# Sequence edits in a nanobody designed against pyruvate synthase subunit PorC

The target is pyruvate synthase subunit PorC from Methanosarcina barkeri.

Target sequence: MKEIRIHGRGGQGSVTAAEMLSVAAFEDGKFSQAFPAFGVERRGAPVQAFTRINNNPIRLRSQVYTPDYVIVQDATLLETVDVASGVKDDGIIIVNTTENPESLKLNTKARVMTVDATKVAMDIIGVPIVNTVLLGAFAGATGEINVESIQHAIRARFSGKVGEKNANAIQKAYKLIRGEEA

Starting nanobody, numbered sequentially rather than by an antibody scheme: QVQLVESGGGVVQPGRSLRLSCAASGFTGTPLRMGWYRQAPGKQRELVASIHVITGDTNYADSVKGRFTISRDNSKNTMYLQMNSLKPEDTAVYYCATLVRDDVSLDVDYHWGQGTQVTVSS

Predicted structure:
Amino acid sequence: MKEIRIHGRGGQGSVTAAEMLSVAAFEDGKFSQAFPAFGVERRGAPVQAFTRINNNPIRLRSQVYTPDYVIVQDATLLETVDVASGVKDDGIIIVNTTENPESLKLNTKARVMTVDATKVAMDIIGVPIVNTVLLGAFAGATGEINVESIQHAIRARFSGKVGEKNANAIQKAYKLIRGEEA
Amino acid sequence: QVQLVESGGGVVQPGRSLRLSCAASGFTGTPLRMGWYRQAPGKQRELVASIHVITGDTNYADSVKGRFTISRDNSKNTMYLQMNSLKPEDTAVYYCATLVRDDVSLDVDYHWGQGTQVTVSS
Repeated sequence: MKEIRIHGRGGQGSVTAAEMLSVAAFEDGKFSQAFPAFGVERRGAPVQAFTRINNNPIRLRSQVYTPDYVIVQDATLLETVDVASGVKDDGIIIVNTTENPESLKLNTKARVMTVDATKVAMDIIGVPIVNTVLLGAFAGATGEINVESIQHAIRARFSGKVGEKNANAIQKAYKLIRGEEA
Repeated sequence: QVQLVESGGGVVQPGRSLRLSCAASGFTGTPLRMGWYRQAPGKQRELVASIHVITGDTNYADSVKGRFTISRDNSKNTMYLQMNSLKPEDTAVYYCATLVRDDVSLDVDYHWGQGTQVTVSS
């Protein structure tokens, strides 16, 4: 069982990102759940969403308290939210930022990885919508879901040129976080 | 509540065909994906074929490509798996599954049928 917590601000599509991971896991032949945190989403406010991925059917219905993986969509959250809370020692935290992982000074034993997903989104999609792009970084950092399954799920969700731009941005983020485009 | 009912399983000789059906009802949310899984004795449940509810896009496990065909009849809310050129290694319980987003809670989870047995033997 692998558990993912996604941190974002209201309007940044954290719930959609969690859903897309669940769909990609289905297409990858795994089992999954996705759900938002309880509470009211307001634009700009901190929000959370979750995905579970397993090789067997999932019967668990509880909240995620000890994630294996964390995705941080907006680095300004680091000032007010403990994004590392409960992360396993062998976990991975992926942060959308221009900064190096060491400069973030997160209090965790988990591996901290960074990608400038905002730049990838601007260069390839033309808008700073990073929720889909960070799924490519997730695939590259963790290997939990095939990046092709994420791209397929995205093309099915967004038709035409929008789907292709998102799929290309996902591939770019995948390669960047793996060090394959440096 | 979503209910999935499989039918069409049975005992057949190698090289023969079967057609599985999955009747779906009671949707209270948005179906995101539908598919067929199978589980042989002592093995993990595996995805065999999937279909996108809206676009009709299909995917297949490598072990069944060219032999199995998934399809859907939207007017009857029924999904099918046509299984041609059956082999002993296709012996398993076959499950219909759907991934659904609850429109109120936004929870995404699986709904499963009860399974139908397919046995391929001499």

All structures and outcomes described here are computational predictions, not measurements.

1. The first mutant combines M34I, V108H and Y110L, and predicted affinity falls sharply. In the parent sequence, CDR3 residue Val108 contacts target Glu19 and makes a backbone hydrogen bond with Ala34, while binder Tyr110 lies against target Phe26, Phe31 and Ser32. Met34 in CDR1 only grazes Phe26. The mutant cannot be placed reliably, and no single edit can be blamed.

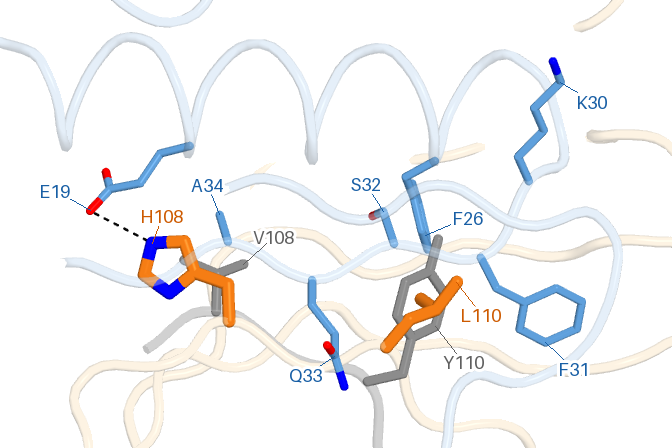
V108H and Y110L near target Glu19, Phe26, Phe31 and Ala34, with old side chains gray, new ones orange and target residues blue. Only one of the repeated predictions is pictured each time, with dashes for its possible hydrogen bonds; the discussion ignores those that don't recur across predictions.

2. N59H with R101K gives a predicted loss. In CDR3, lysine preserves the salt bridge that Arg101 makes with target Glu19, and His59 in CDR2 brushes target Glu27. Binder Leu106 loses its contact with target Val15, but other contacts form, so the cause is unclear.

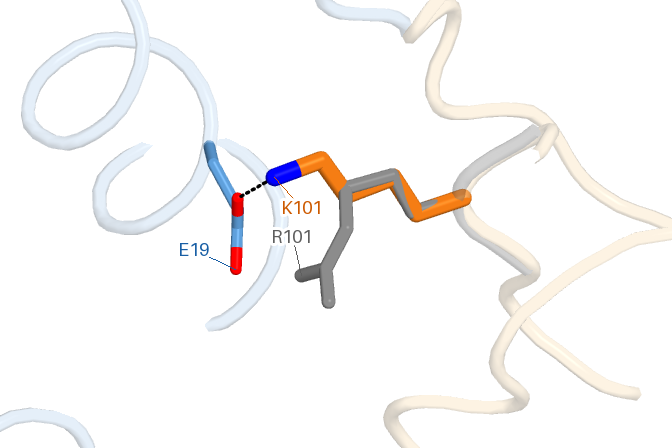
R101K beside target Glu19.

3. With T55M, S105M and D107L, predicted affinity falls. All replace polar binder residues that scarcely reach the target. Met55 in CDR2 now rests on target Arg155 and Ala156, and Leu107 in CDR3 on target Phe35, while binder Met105 stays peripheral. The added hydrophobic contact does not explain the loss.

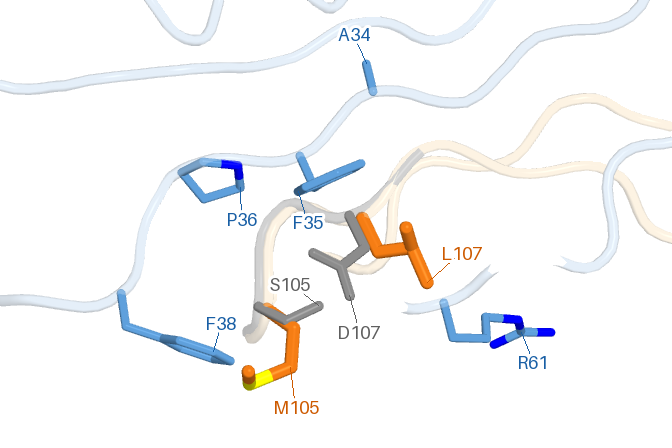
D107L and S105M near target Phe35, Pro36 and Phe38.

4. V108K alone produces a large predicted loss. Binder Val108 sits against target Glu19 and pairs its backbone with the strand at Ala34. Although lysine might seem a natural partner for glutamate, no dependable binding mode emerges. A long, charged side chain probably cannot be accommodated where the backbones run so close.

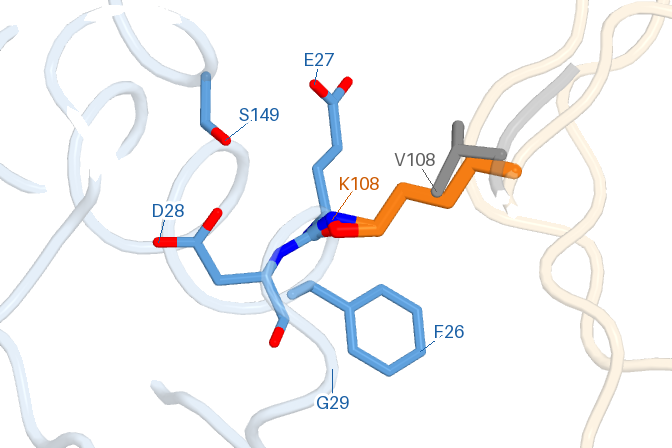
V108K with the old binder laid onto the new pose, near target Phe26, Glu27 and Asp28.

5. T55D leaves predicted affinity essentially unchanged, and the edit is not kept. Threonine and aspartate at this CDR2 position both make only glancing contact with target Ala156, which suggests a site exposed enough to tolerate a charge.

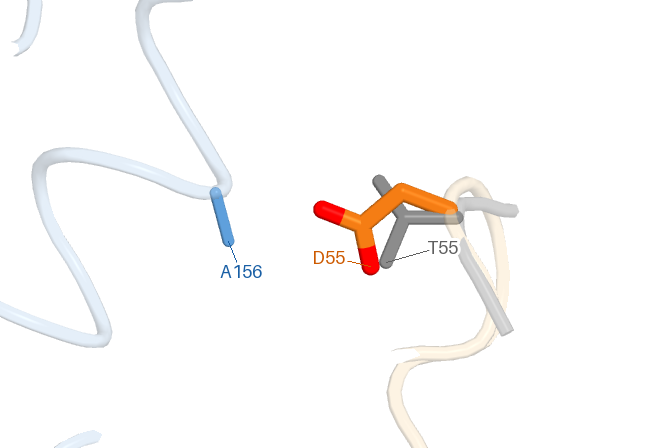
T55D beside target Ala156.

6. R33V, S50M and L99S together bring neither a predicted gain nor a loss. Shortening binder residues 33 in CDR1 and 99 in CDR3 removes their contacts with target Val23, along with the salt bridge from Arg33 to target Glu27. In CDR2, Met50 now reaches Glu27 and His52 hydrogen-bonds to it, which may compensate. Every edited position still contacts target Phe26.

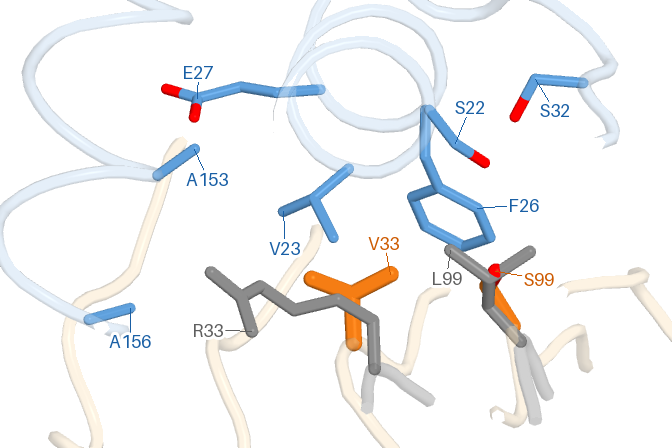
R33V and L99S near target Val23, Phe26 and Glu27.

7. Pairing D57Y with Y110S holds predicted affinity level. Binder Ser110 gives up the tyrosine's contact with target Phe31, but keeps Phe26 and hydrogen-bonds to the backbone of Ser32. Tyr57 in CDR2 settles against target His152 and Ala156. The ring at 110 thus appears dispensable, although the edits may offset each other.

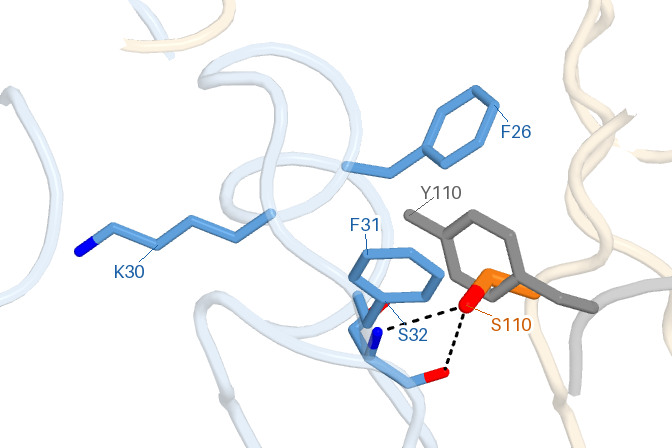
Y110S among target Phe26, Lys30, Phe31 and Ser32.

8. After L99H, predicted affinity falls steeply. Binder Leu99 covers target Val23 and Phe26, a hydrophobic patch on one face of a helix, and the mutant has no well-defined position on the target. A rigid, polar imidazole is likely a poor match for this patch in both shape and chemistry.

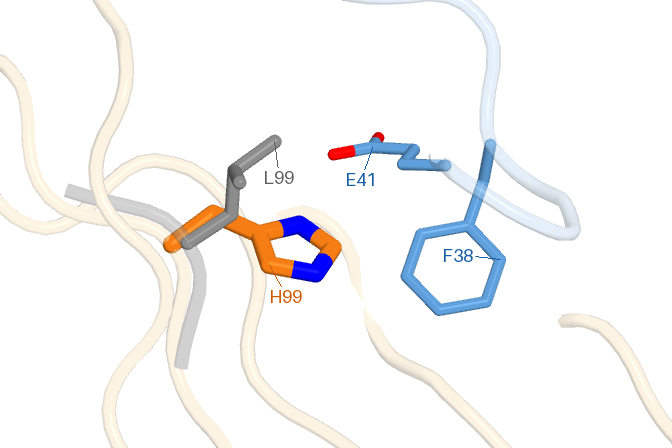
L99H with the old binder laid onto the new pose, near target Phe38 and Glu41.

9. M34L results in a slight predicted loss. Either side chain at this CDR1 position only skims target Phe26, and a hydrogen bond appears between framework Gln44 and target Asn56. Neither observation accounts for the decline.

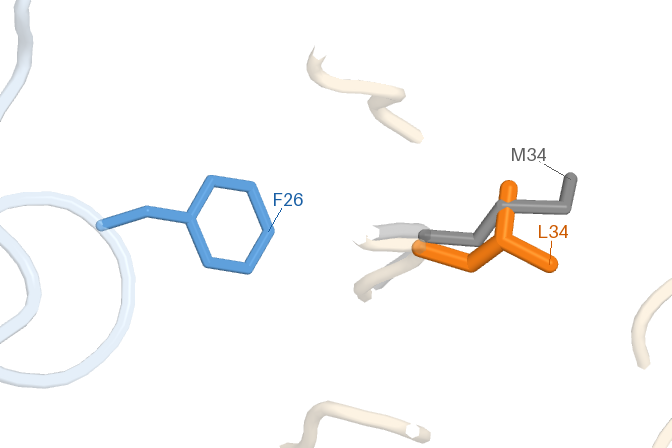
M34L beside target Phe26.

10. The mutant carrying R101N, V108H and D109N shows a large predicted loss. It removes the CDR3 charges that pair with target Glu19 and Arg61, replaces the valine next to target Ala34, and yields no trustworthy complex. The causes cannot be separated, but as in mutants 1 and 4, a larger polar residue at 108 accompanies a severe drop.

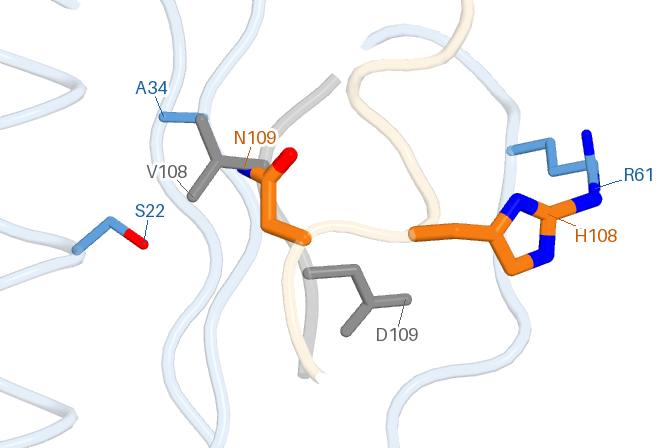
V108H and D109N with the old binder laid onto the new pose, near target Ser22, Ala34 and Arg61.

11. Predicted affinity falls slightly with D109H. Binder Asp109 contacts target Gln33 and forms a salt bridge with Arg61, whereas histidine merely grazes target Ser32. The charge pair seems useful but not essential.

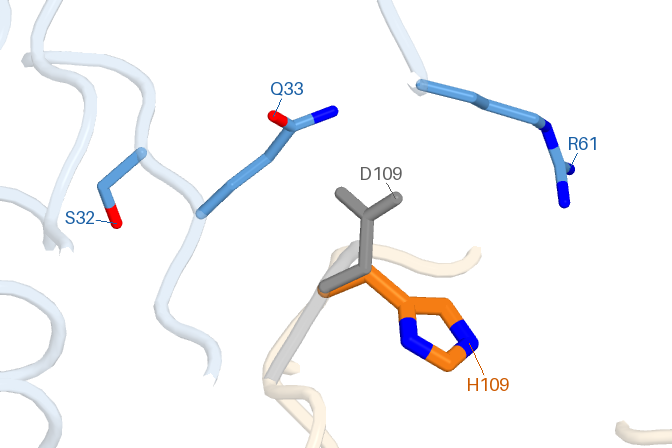
D109H near target Ser32, Gln33 and Arg61.

12. S105W, D107M and Y110I lead to a predicted loss. Within CDR3, Trp105 gains contact with target Phe38, and Met107 with target Gln33 and Phe35. Binder Ile110 retains target Phe26 and Phe31 but lacks the tyrosine's hydrogen bond to the Lys30 backbone. The responsible edit is unknown, though mutant 3 also fares worse with larger hydrophobic residues at 105 and 107.

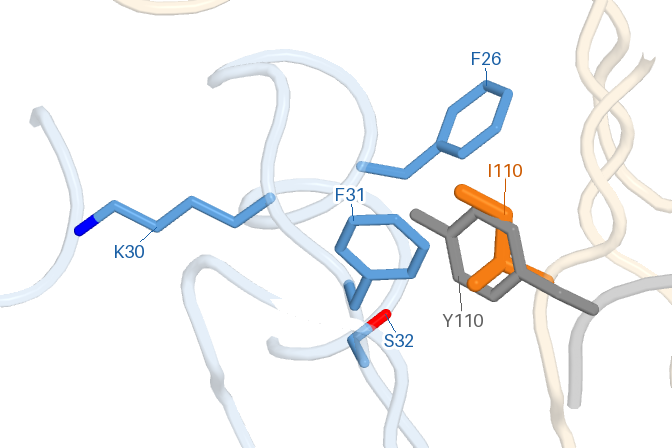
Y110I among target Phe26, Lys30, Phe31 and Ser32.

13. V108T together with Y110M makes no appreciable difference to predicted affinity. Binder Thr108, similar in shape to valine, keeps the backbone hydrogen bond to target Ala34 but loses contact with Glu19. Binder Met110 lies against target Phe26 and Phe31. The starting nanobody remains the parent sequence.

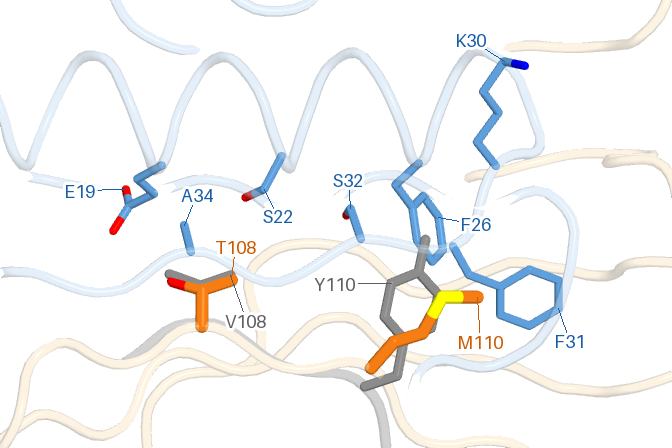
V108T and Y110M near target Glu19, Phe26, Phe31 and Ala34.

14. Y110M on its own gives a predicted gain, and this mutant becomes the parent sequence. The flexible, nonpolar methionine may fit target Phe26 and Phe31 better than tyrosine does. Its predecessor's hydrogen bond is lost, but framework Tyr37 leaves Phe31 and bonds to the target backbone at Phe26 and Lys30. Comparison with mutant 13 implies that V108T cancels this gain, so even a small polar group at 108 seems costly.

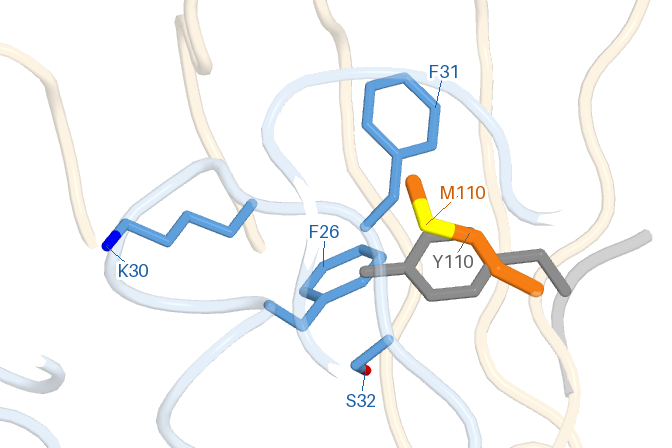
Y110M among target Phe26, Lys30, Phe31 and Ser32.

15. When T98F and L99S are added, predicted affinity falls far below that of the new parent sequence. In CDR3, Thr98 hardly reaches target Phe26, whereas Leu99 covers both it and Val23. The mutant's placement is too uncertain to interpret. Because L99S is tolerated in mutant 6, the bulky phenylalanine is a plausible cause, although that mutant carries other edits that may compensate.

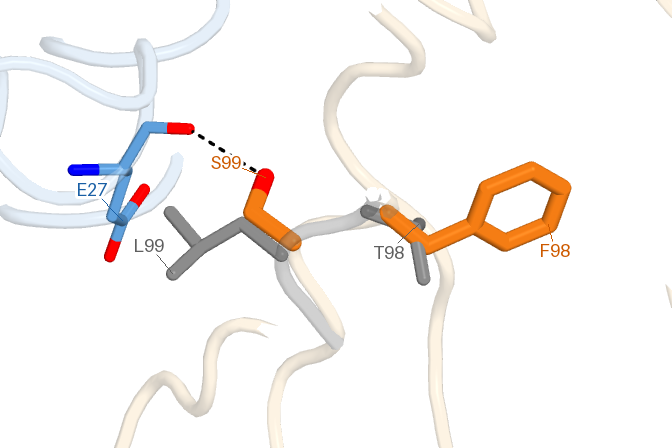
L99S and T98F with the old binder laid onto the new pose, near target Glu27.

16. R33M, L99T and D107V yield a slight predicted gain, and all are carried forward. Binder Met33 gives up the salt bridge to target Glu27 and lies across Val23, Phe26 and Glu27. In CDR3, Thr99 keeps target Phe26 but loses Val23, and Val107 meets target Phe35. Binder His52 now hydrogen-bonds to Glu27, as in mutant 6, perhaps replacing arginine as its polar partner. The gain belongs to the edits as a group.

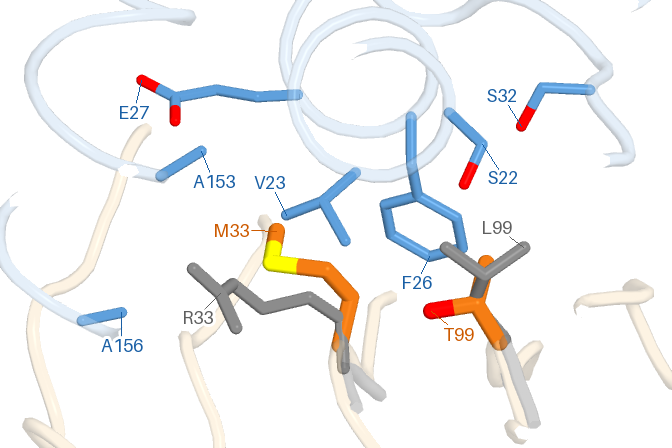
R33M and L99T near target Ser22, Val23, Phe26 and Glu27.

17. With M33I and T55D, predicted affinity rises slightly, and both enter the parent sequence. Binder Ile33 covers the same target residues as methionine, Asp55 stays against target Ala156, and binder His52 gains target Ala153. Since T55D is neutral in mutant 5, the stiffer, branched isoleucine may be responsible, but it is not tested alone.

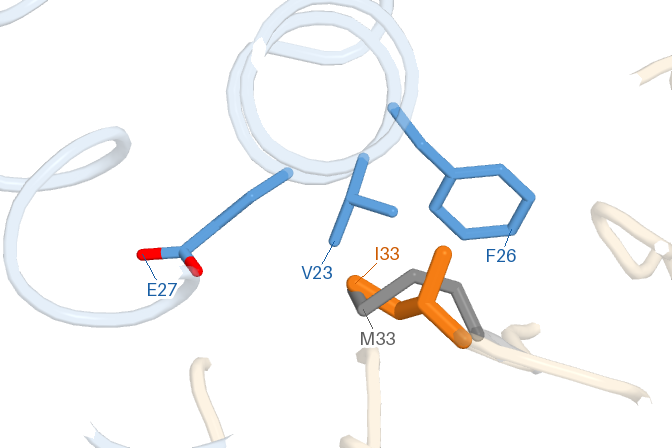
M33I against target Val23, Phe26 and Glu27.

18. T99L brings a slight predicted gain and is retained. In the parent sequence, Thr99 only skims target Ser22 and Phe26, whereas the restored leucine sits firmly against Ser22, Val23 and Phe26. Its longer nonpolar side chain probably fills the space over the helix more completely.

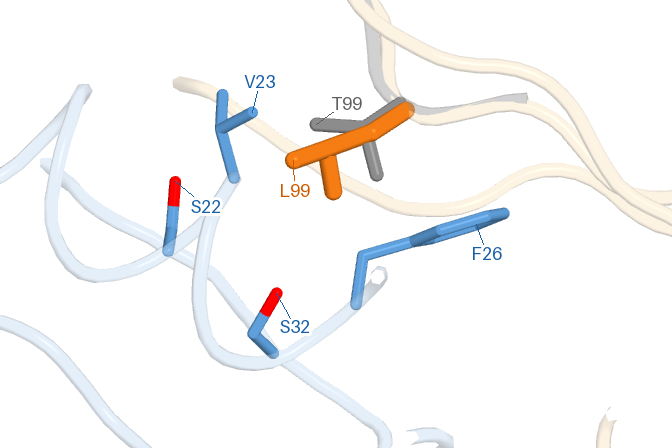
T99L near target Ser22, Val23 and Phe26.

19. V107D has little effect on predicted affinity, so valine stays. In this background, either residue makes only marginal contact with target Ala34, Phe35 and Pro36. The salt bridge from binder Asp109 to target Arg61 disappears, while framework Arg45 gains target Phe31. Valine at 107 therefore appears to contribute little.

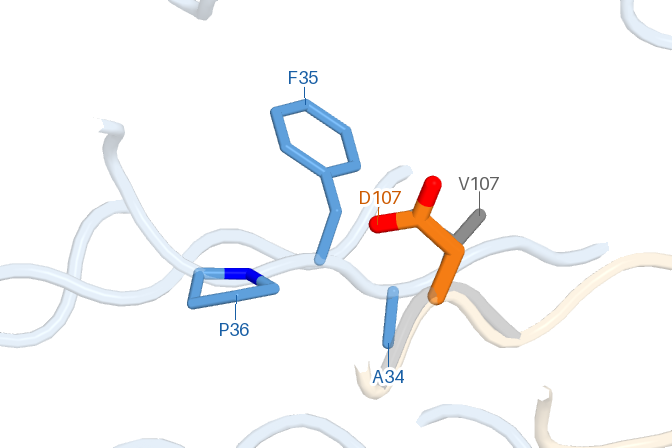
V107D near target Ala34, Phe35 and Pro36.

The best design overall is mutant 18, which differs from the start by R33I, T55D, D107V and Y110M. Its predicted affinity is far higher than that of the starting nanobody, and its interface is modelled with confidence.

Final sequence: QVQLVESGGGVVQPGRSLRLSCAASGFTGTPLIMGWYRQAPGKQRELVASIHVIDGDTNYADSVKGRFTISRDNSKNTMYLQMNSLKPEDTAVYYCATLVRDDVSLVVDMHWGQGTQVTVSS

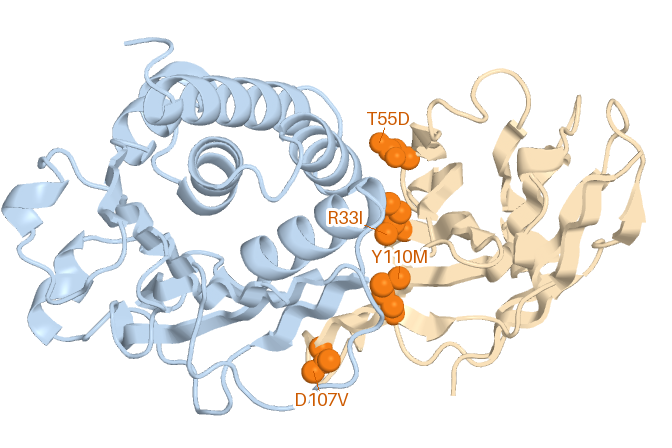
The final complex, with the target pale blue, the binder pale orange and side chains that differ from the start as orange spheres.

The predictions favor a binder that covers target Val23, Phe26 and Phe31 with medium-sized nonpolar side chains: isoleucine at 33, leucine at 99 and methionine at 110, the last giving the clearest gain from a single edit. Binder Leu32 and framework Tyr37, Leu47 and Trp112 surround this core. Where CDR3 pairs with the target strand at Ala34, a compact valine at 108 is preferred.

Around the core, the favored design matches binder Arg101 to target Glu19, binder Asp109 to target Arg61, and binder His52 to target Glu27, which does not appear to need a salt bridge. Binder positions 55 and 107 are more permissive, accepting aspartate about as readily as threonine and valine, respectively.

The predictions weigh most strongly against lysine at 108 and histidine at 99, and more mildly against threonine at 108, histidine at 109 and leucine at 34. Histidine at 108, phenylalanine at 98, replacements for Arg101 and large hydrophobic residues at 105 and 107 also accompany predicted losses, though only in combined mutants. On this target, refining the fit over the central hydrophobic patch appears more productive than adding bulk at its edges.